Shaping a nanobody to the TED domain of an alpha-macroglobulin-like protein

A binding site that mixes exposed aromatic rings with acidic and amide side chains poses a chemical problem: a partner must cover the greasy surfaces while giving the polar groups beside them something in exchange for the water they lose. The target here, the TED domain of an alpha-macroglobulin-like protein from a tetrapod, offers such a site across its helices and loops, and the binder is a 118-residue nanobody. All structures and effects are computed rather than measured, with each effect obtained by comparing how predicted interfaces score.

Target sequence: MMGAALQNIDRLLAMPHGCGEQNMVRFAPNIYIQQYLEKSGQLTPEIRDKAQGFLKSGYQRELKYKHDDGSYSAFGKSDATGNTWLTAFVVKCFGQARPYIFIDQQHIEDALKWLQQHQMESGCFQSVGKLLNNALQV

Starting nanobody: QVQLVESGGGLVQPGGSLRLSCVDSRSFSGSIISNWYRQAPGKERELVAALSPDGEADYADSVKGRFTISRDNAKNTVYLQMRDLKPEDTAVYYCNLIDVERFEESPWGQGTQVTVSS

Predicted starting complex, target first:
């Protein structure tokens, strides 16, 4: 079990691509695999470099899906409004990626501001606050 | 072998309607991103609709107001309701499902052909 998982772990590292949601789902394993291997003492420089390269690429690609108001959506600016689920997921992933790659904090702050405004307007986004705490790692 | 099956396509006149279905026999852990793509002859596969796990949907400009994506979790089925169909909508339509917690995408299915012709 453990040996087979280790032998295939680098296949879980992949260059993020696709629309805003697909890119982020492909981005996230590059964080979590590094965290797992660090804790188990199995992170090699080769795996670290590969994962961080994919994180850099995924970060830059996701910015293509950013709206002027700081939110994100599957098609980016061609969507009329940002997507609440995706915007929260971006905040979480970018926050978790900060130890590994440069993330311009302004993107996280812009998204958090948008999420807070969306929560106030609808009154139904108590779960957004939970996601924001996780992204800030507080 | 085949884990994802698209259906509901067919030949329809301009202005007509079709409802596509996508069923995946695999068990998912919870949060699912659901997408519909299409591929016309000689063109690349393009995203037409995306449905976030919380039910928010985004659409390509070419289908906004005409297509609606939805998911029935009890039936493990994703739908694409297509209205006011145009010849430009002629394509093979493919479903794509992503299990967010496992970071797994469905393999591409065979797709379902939609042909809009008078």

Residues are numbered sequentially along each chain, without an antibody numbering scheme. In the starting model, the nanobody's CDR2 lies against target W85 and nearby loop residues, its CDR3 covers the helical stretch from target Q22 to Y32, and its framework reaches target C19, Q22, F75 and S78. Every mutation is in the nanobody. Each candidate is built on and compared with the baseline, the best design so far, which is initially the starting sequence.

The first candidate, A50K/F103L, ranks far worse. In the baseline, CDR2 residue A50 only grazes target E21 and A74, while F103 in CDR3 spreads across target V25, A28, P29 and Y32. The candidate yields no reliable binding pose, so its contacts cannot be read. Lysine may be too long for position 50 despite the nearby acid, or leucine may cover the hydrophobic patch less well than a ring. Neither mutation is kept.

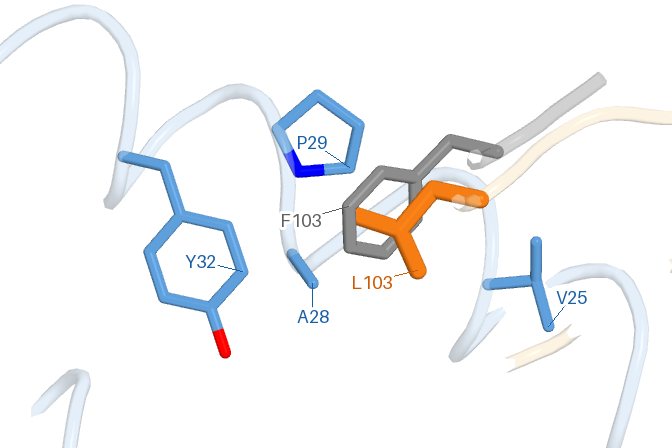
F103L beside target V25, A28, P29 and Y32, with the old side chain in gray, the new one in orange and target residues in blue. The close-ups each come from a single predicted structure, whose polar contacts are dashed; the text counts only contacts that most of the models share.

G30S/I33V/D58E is predicted to be beneficial and becomes the baseline. In CDR1, position 30 makes no lasting contact either way, and V33 rests on target E21 and W85 as isoleucine did. In CDR2, the longer E58 gives up a hydrogen bond to the backbone of target A74 but adds packing against S73 and N83. It keeps its hydrogen bond to N83 and remains near the like charges of target E21 and D79. Elsewhere, nanobody N35 and Y37 gain packing on target Q22, and V100 on target V25, while nanobody S52 loses two hydrogen bonds. Broader packing may outweigh the lost bonds, though no single mutation can take the credit.

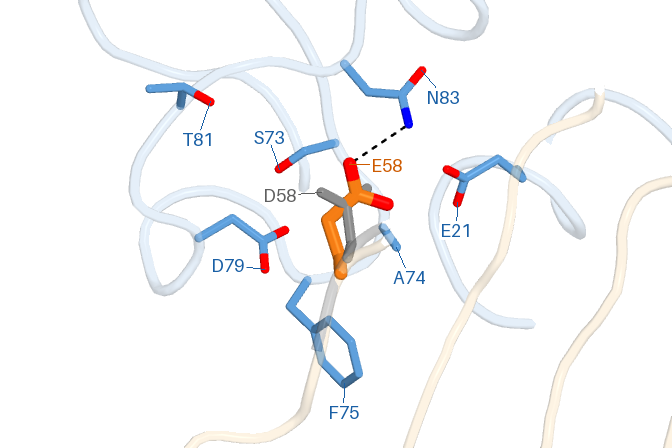
D58E among target E21, S73, A74, F75, D79 and N83.

For D54E/Y59W, the predicted effect is strongly negative. Both positions are in CDR2. D54 only brushes target T84 and W85 in this baseline, whereas E54 packs against W85. Position 59 stays at the fringe of target F75 and D79 with either ring. Nanobody E58 gains a bond to the target A74 backbone and F103 slips off target V25, but these small shifts do not explain so large a drop. The baseline stays.

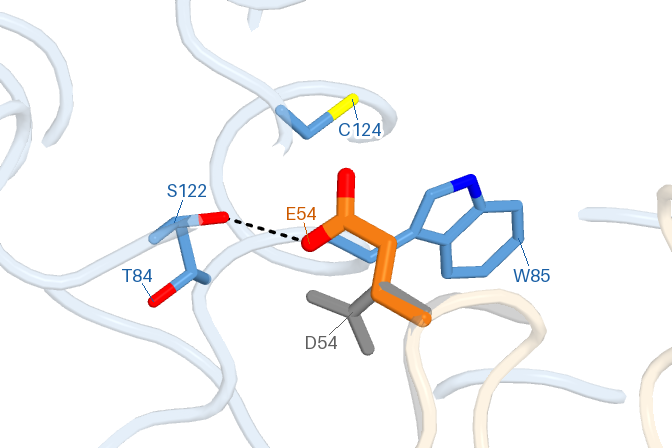
D54E near target T84 and W85.

V33I/E58D, which restores two starting residues, is inferior by the score and is set aside. I33 touches the same target residues as valine. D58 recovers the bond to the target A74 backbone and loses packing on S73 and N83. Nanobody S52 bonds again to target E21 and N83, while N35 loses packing on target Q22 and F103 on target V25. Because S30 is still present, the earlier gain probably comes from V33, E58 or both. Recovering hydrogen bonds evidently does not guarantee a better rank.

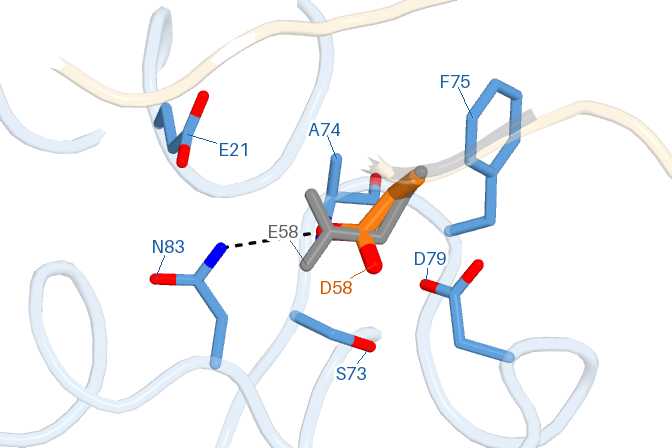
E58D among target E21, S73, A74, F75, D79 and N83.

S52Q/E58F is predicted to weaken binding substantially. In CDR2, S52 lies against target W85; glutamine trades that contact for packing on target E21 and N83 and a hydrogen bond to E21. F58 covers the same loop residues as glutamate and removes the charge repulsion, but cannot hydrogen bond to target N83. Nanobody E56 picks up a bond to N83 while losing one to the target T84 backbone. The pair may disturb a polar network that matters more than the repulsion, and it is not retained.

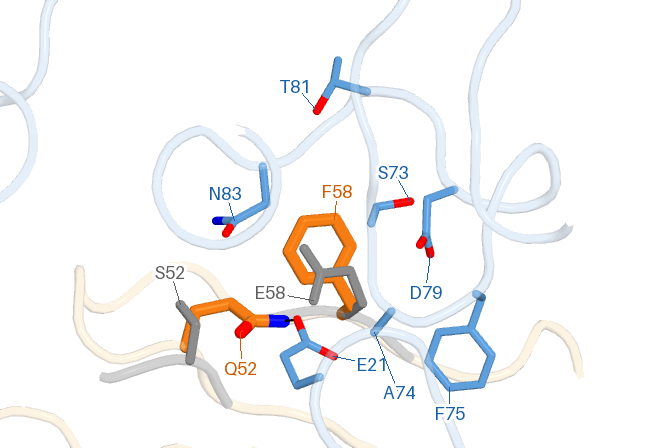
S52Q and E58F with target E21, A74, F75, D79 and N83.

Y59Q/I98L ranks better, and both mutations enter the baseline. Q59 is as peripheral to target F75 and D79 as tyrosine was, and L98 in CDR3 meets target Q22 and V25 just as isoleucine did. Nanobody S52 regains its bond to target N83, while Y37 and E58 each shed a little packing. The contacts offer no clear reason for the gain.

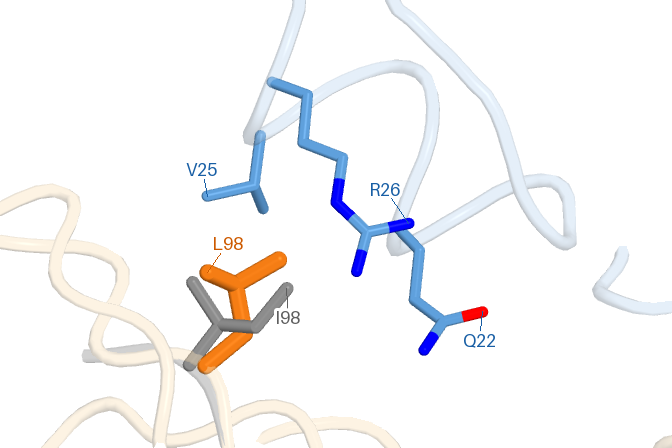
I98L beside target Q22, V25 and R26.

S31A/V100A is predicted to be neutral, leaving the baseline unchanged. CDR1 position 31 has no persistent contact with either side chain. In CDR3, V100 touches target V25, W85 and F89, and alanine keeps the first two. Nanobody E56 also gains a hydrogen bond to target T84. The contact between position 100 and target F89 therefore appears dispensable.

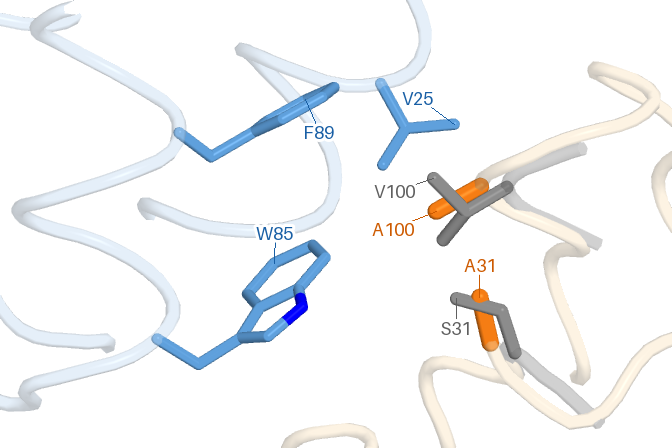
S31A/V100A, with target V25, W85 and F89 shown.

P53Y/E56H/E58L, a set of CDR2 mutations, is far inferior by the score and is discarded. In the baseline, P53 sits against target W85, E56 hydrogen bonds to the backbone of target T84 and W85, and E58 bonds to target N83. No trustworthy pose emerges for the candidate. Carboxylates are good acceptors for backbone and side-chain NH groups, so removing both is a plausible cause, as is replacing a rigid proline with a bulky tyrosine.

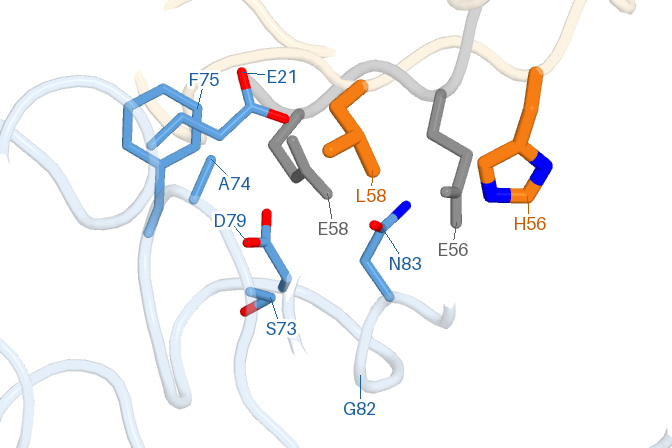
E56H and E58L near target A74, F75, D79, G82 and N83.

The predicted effect of N35D/E56P is sharply negative, so the baseline holds. N35 in CDR1 packs against target Q22 and hydrogen bonds to it, while E56 engages the target backbone at T84 and W85. Again the modelled pose is too uncertain to interpret. Aspartate removes a hydrogen bond donor and adds negative charge facing an already acidic site. Proline lacks the carboxylate of E56 and restricts the loop's shape. Either change could be responsible.

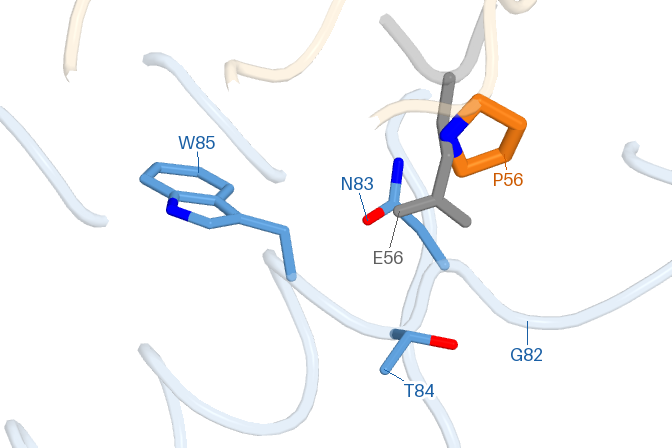
E56P beside target G82, N83, T84 and W85.

S34A/V100A/R102L ranks about level with the baseline and is not adopted. Position 34 in CDR1 and position 102 in CDR3 form no stable contacts before or after. A100 once more keeps target V25 and W85 and lets go of F89. This second result supports the idea that a methyl group suffices at position 100.

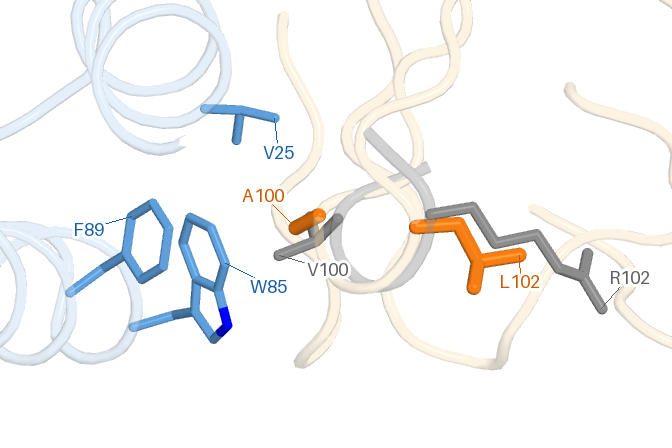
V100A and R102L, with target V25, W85 and F89 shown.

N35M/P53F/F103W is predicted to be highly deleterious and is dropped. It enlarges three residues that already touch the target: N35 at target Q22, P53 at target W85 and F103 on the patch from target V25 to Y32. The model cannot place this candidate with confidence. Crowding is a reasonable guess, and methionine also lacks the amide that pairs with Q22, but the individual effects cannot be separated.

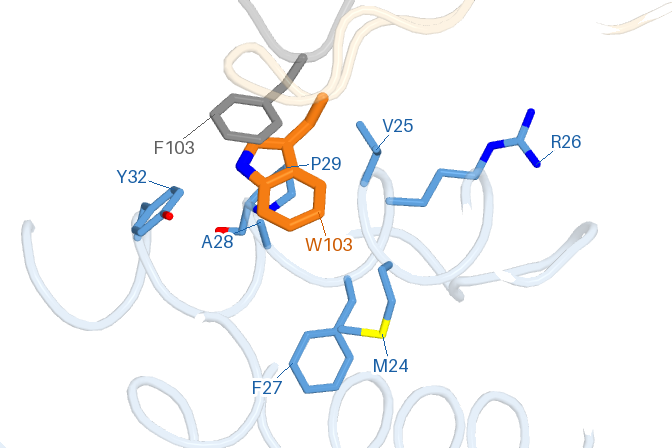
F103W, laid onto the earlier design's pose, with target V25, A28, P29 and Y32.

E56L/V100Y ranks much worse and is not carried forward. L56 retains packing on target N83 but loses T84 and the backbone hydrogen bonds that glutamate made. Y100 reaches only the target residues that valine already touched, V25, W85 and F89. Meanwhile, nanobody V33 and S52 both lose contact with target W85, and N35 loses packing on target Q22. The missing acceptor, the larger ring or both may loosen the fit around the tryptophan.

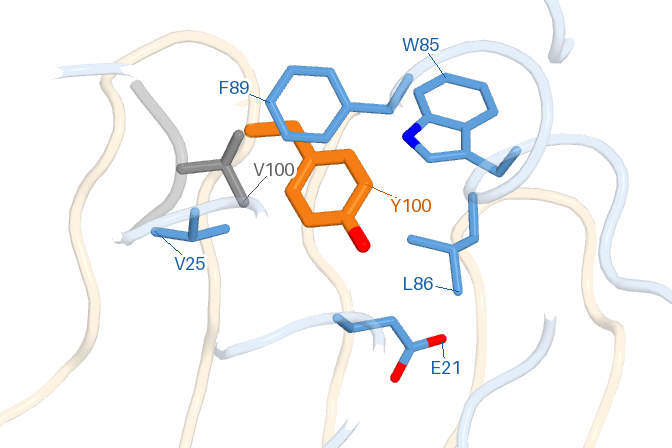
V100Y with target E21, V25, W85 and F89.

A50V/V100A is predicted to strengthen binding and becomes the new baseline. Where A50 scarcely reached target E21 and A74, valine packs against both and against C19 and F75 as well. A100 now touches only target W85, and nanobody N96 loses a hydrogen bond to target Q22. Since V100A appeared in two neutral candidates, A50V is the likelier source of the gain, although it is never tested alone. Its two added methyl groups seem to fill a small hollow.

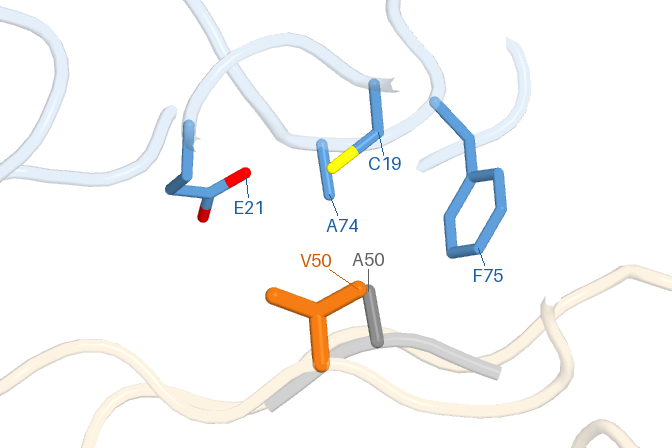
A50V among target C19, E21, A74 and F75.

With V50L/L98F, the predicted effect is strongly negative, and the baseline stands. Leucine is larger than valine yet keeps only target E21, losing C19, A74 and F75. F98 leaves target Q22 for V25 and F89. Nanobody N35 also loses its hold on Q22, and S52 loses a bond to target E21. Extra bulk at one or both positions probably pushes the surfaces out of register.

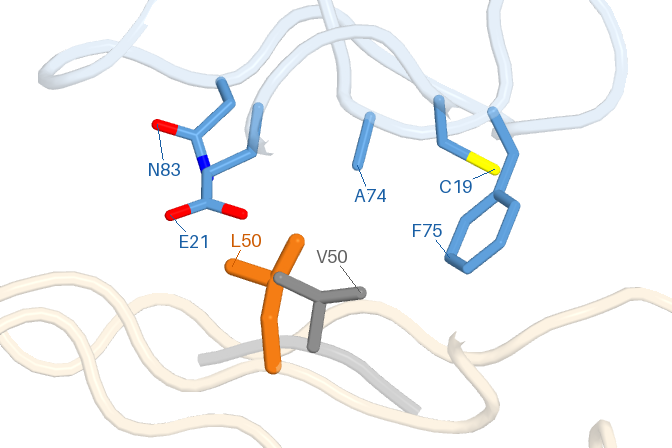
V50L with target C19, E21, A74 and F75.

V50N/S52R is far inferior by the score and is not kept. N50 hydrogen bonds to target E21 and touches A74, but gives up C19 and F75. R52 turns serine's hydrogen bond with E21 into a salt bridge and still contacts target N83 and W85. However, nanobody N35 separates from target Q22, and D54 from target W85. Pairing with E21 looks attractive, but it apparently fails to repay the lost packing and the cost of burying more polar groups.

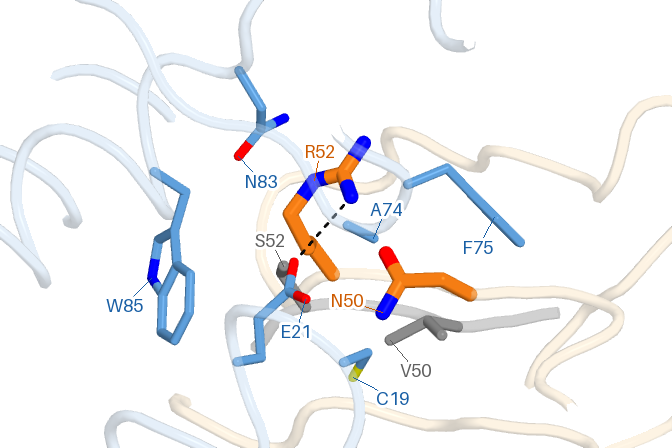
V50N and S52R with target C19, E21, A74, F75, N83 and W85.

The best design overall carries G30S/I33V/A50V/D58E/Y59Q/I98L/V100A. It ranks far above the starting nanobody, and its interface is predicted with confidence.

Final nanobody: QVQLVESGGGLVQPGGSLRLSCVDSRSFSSSIVSNWYRQAPGKERELVAVLSPDGEAEQADSVKGRFTISRDNAKNTVYLQMRDLKPEDTAVYYCNLLDAERFEESPWGQGTQVTVSS

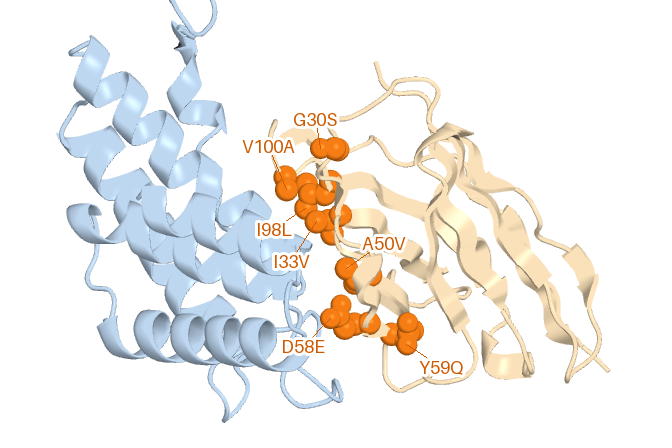
The final complex, with the target in pale blue, the nanobody in pale orange and side chains that differ from the start as orange spheres.

For this target, the predictions favor close packing by modest side chains. Nanobody position 50 does best with valine, which fits against target C19, E21, A74 and F75, next to framework residues L47 and A60. Target W85 is ringed by the compact nanobody residues V33, S52, P53, D54 and A100. In CDR3, the preferred design has leucine at 98 against target Q22 and phenylalanine at 103 over target V25, A28, P29 and Y32.

The predictions also favor keeping the polar partners: nanobody N35 and Y37 for target Q22, S52 for target E21 and N83, E56 for the target backbone at T84 and W85, and E58 for target N83 despite the nearby acids. At the edges, the model retains nanobody K64 against the target S78 backbone and E105 against target R26.

The changes to avoid, by these predictions, are long or polar side chains at position 50, added bulk around target W85, and loss of the carboxylates at 56 and 58. Each appears only alongside other mutations, so these cautions are inferences from recurring patterns that experiments would still need to test.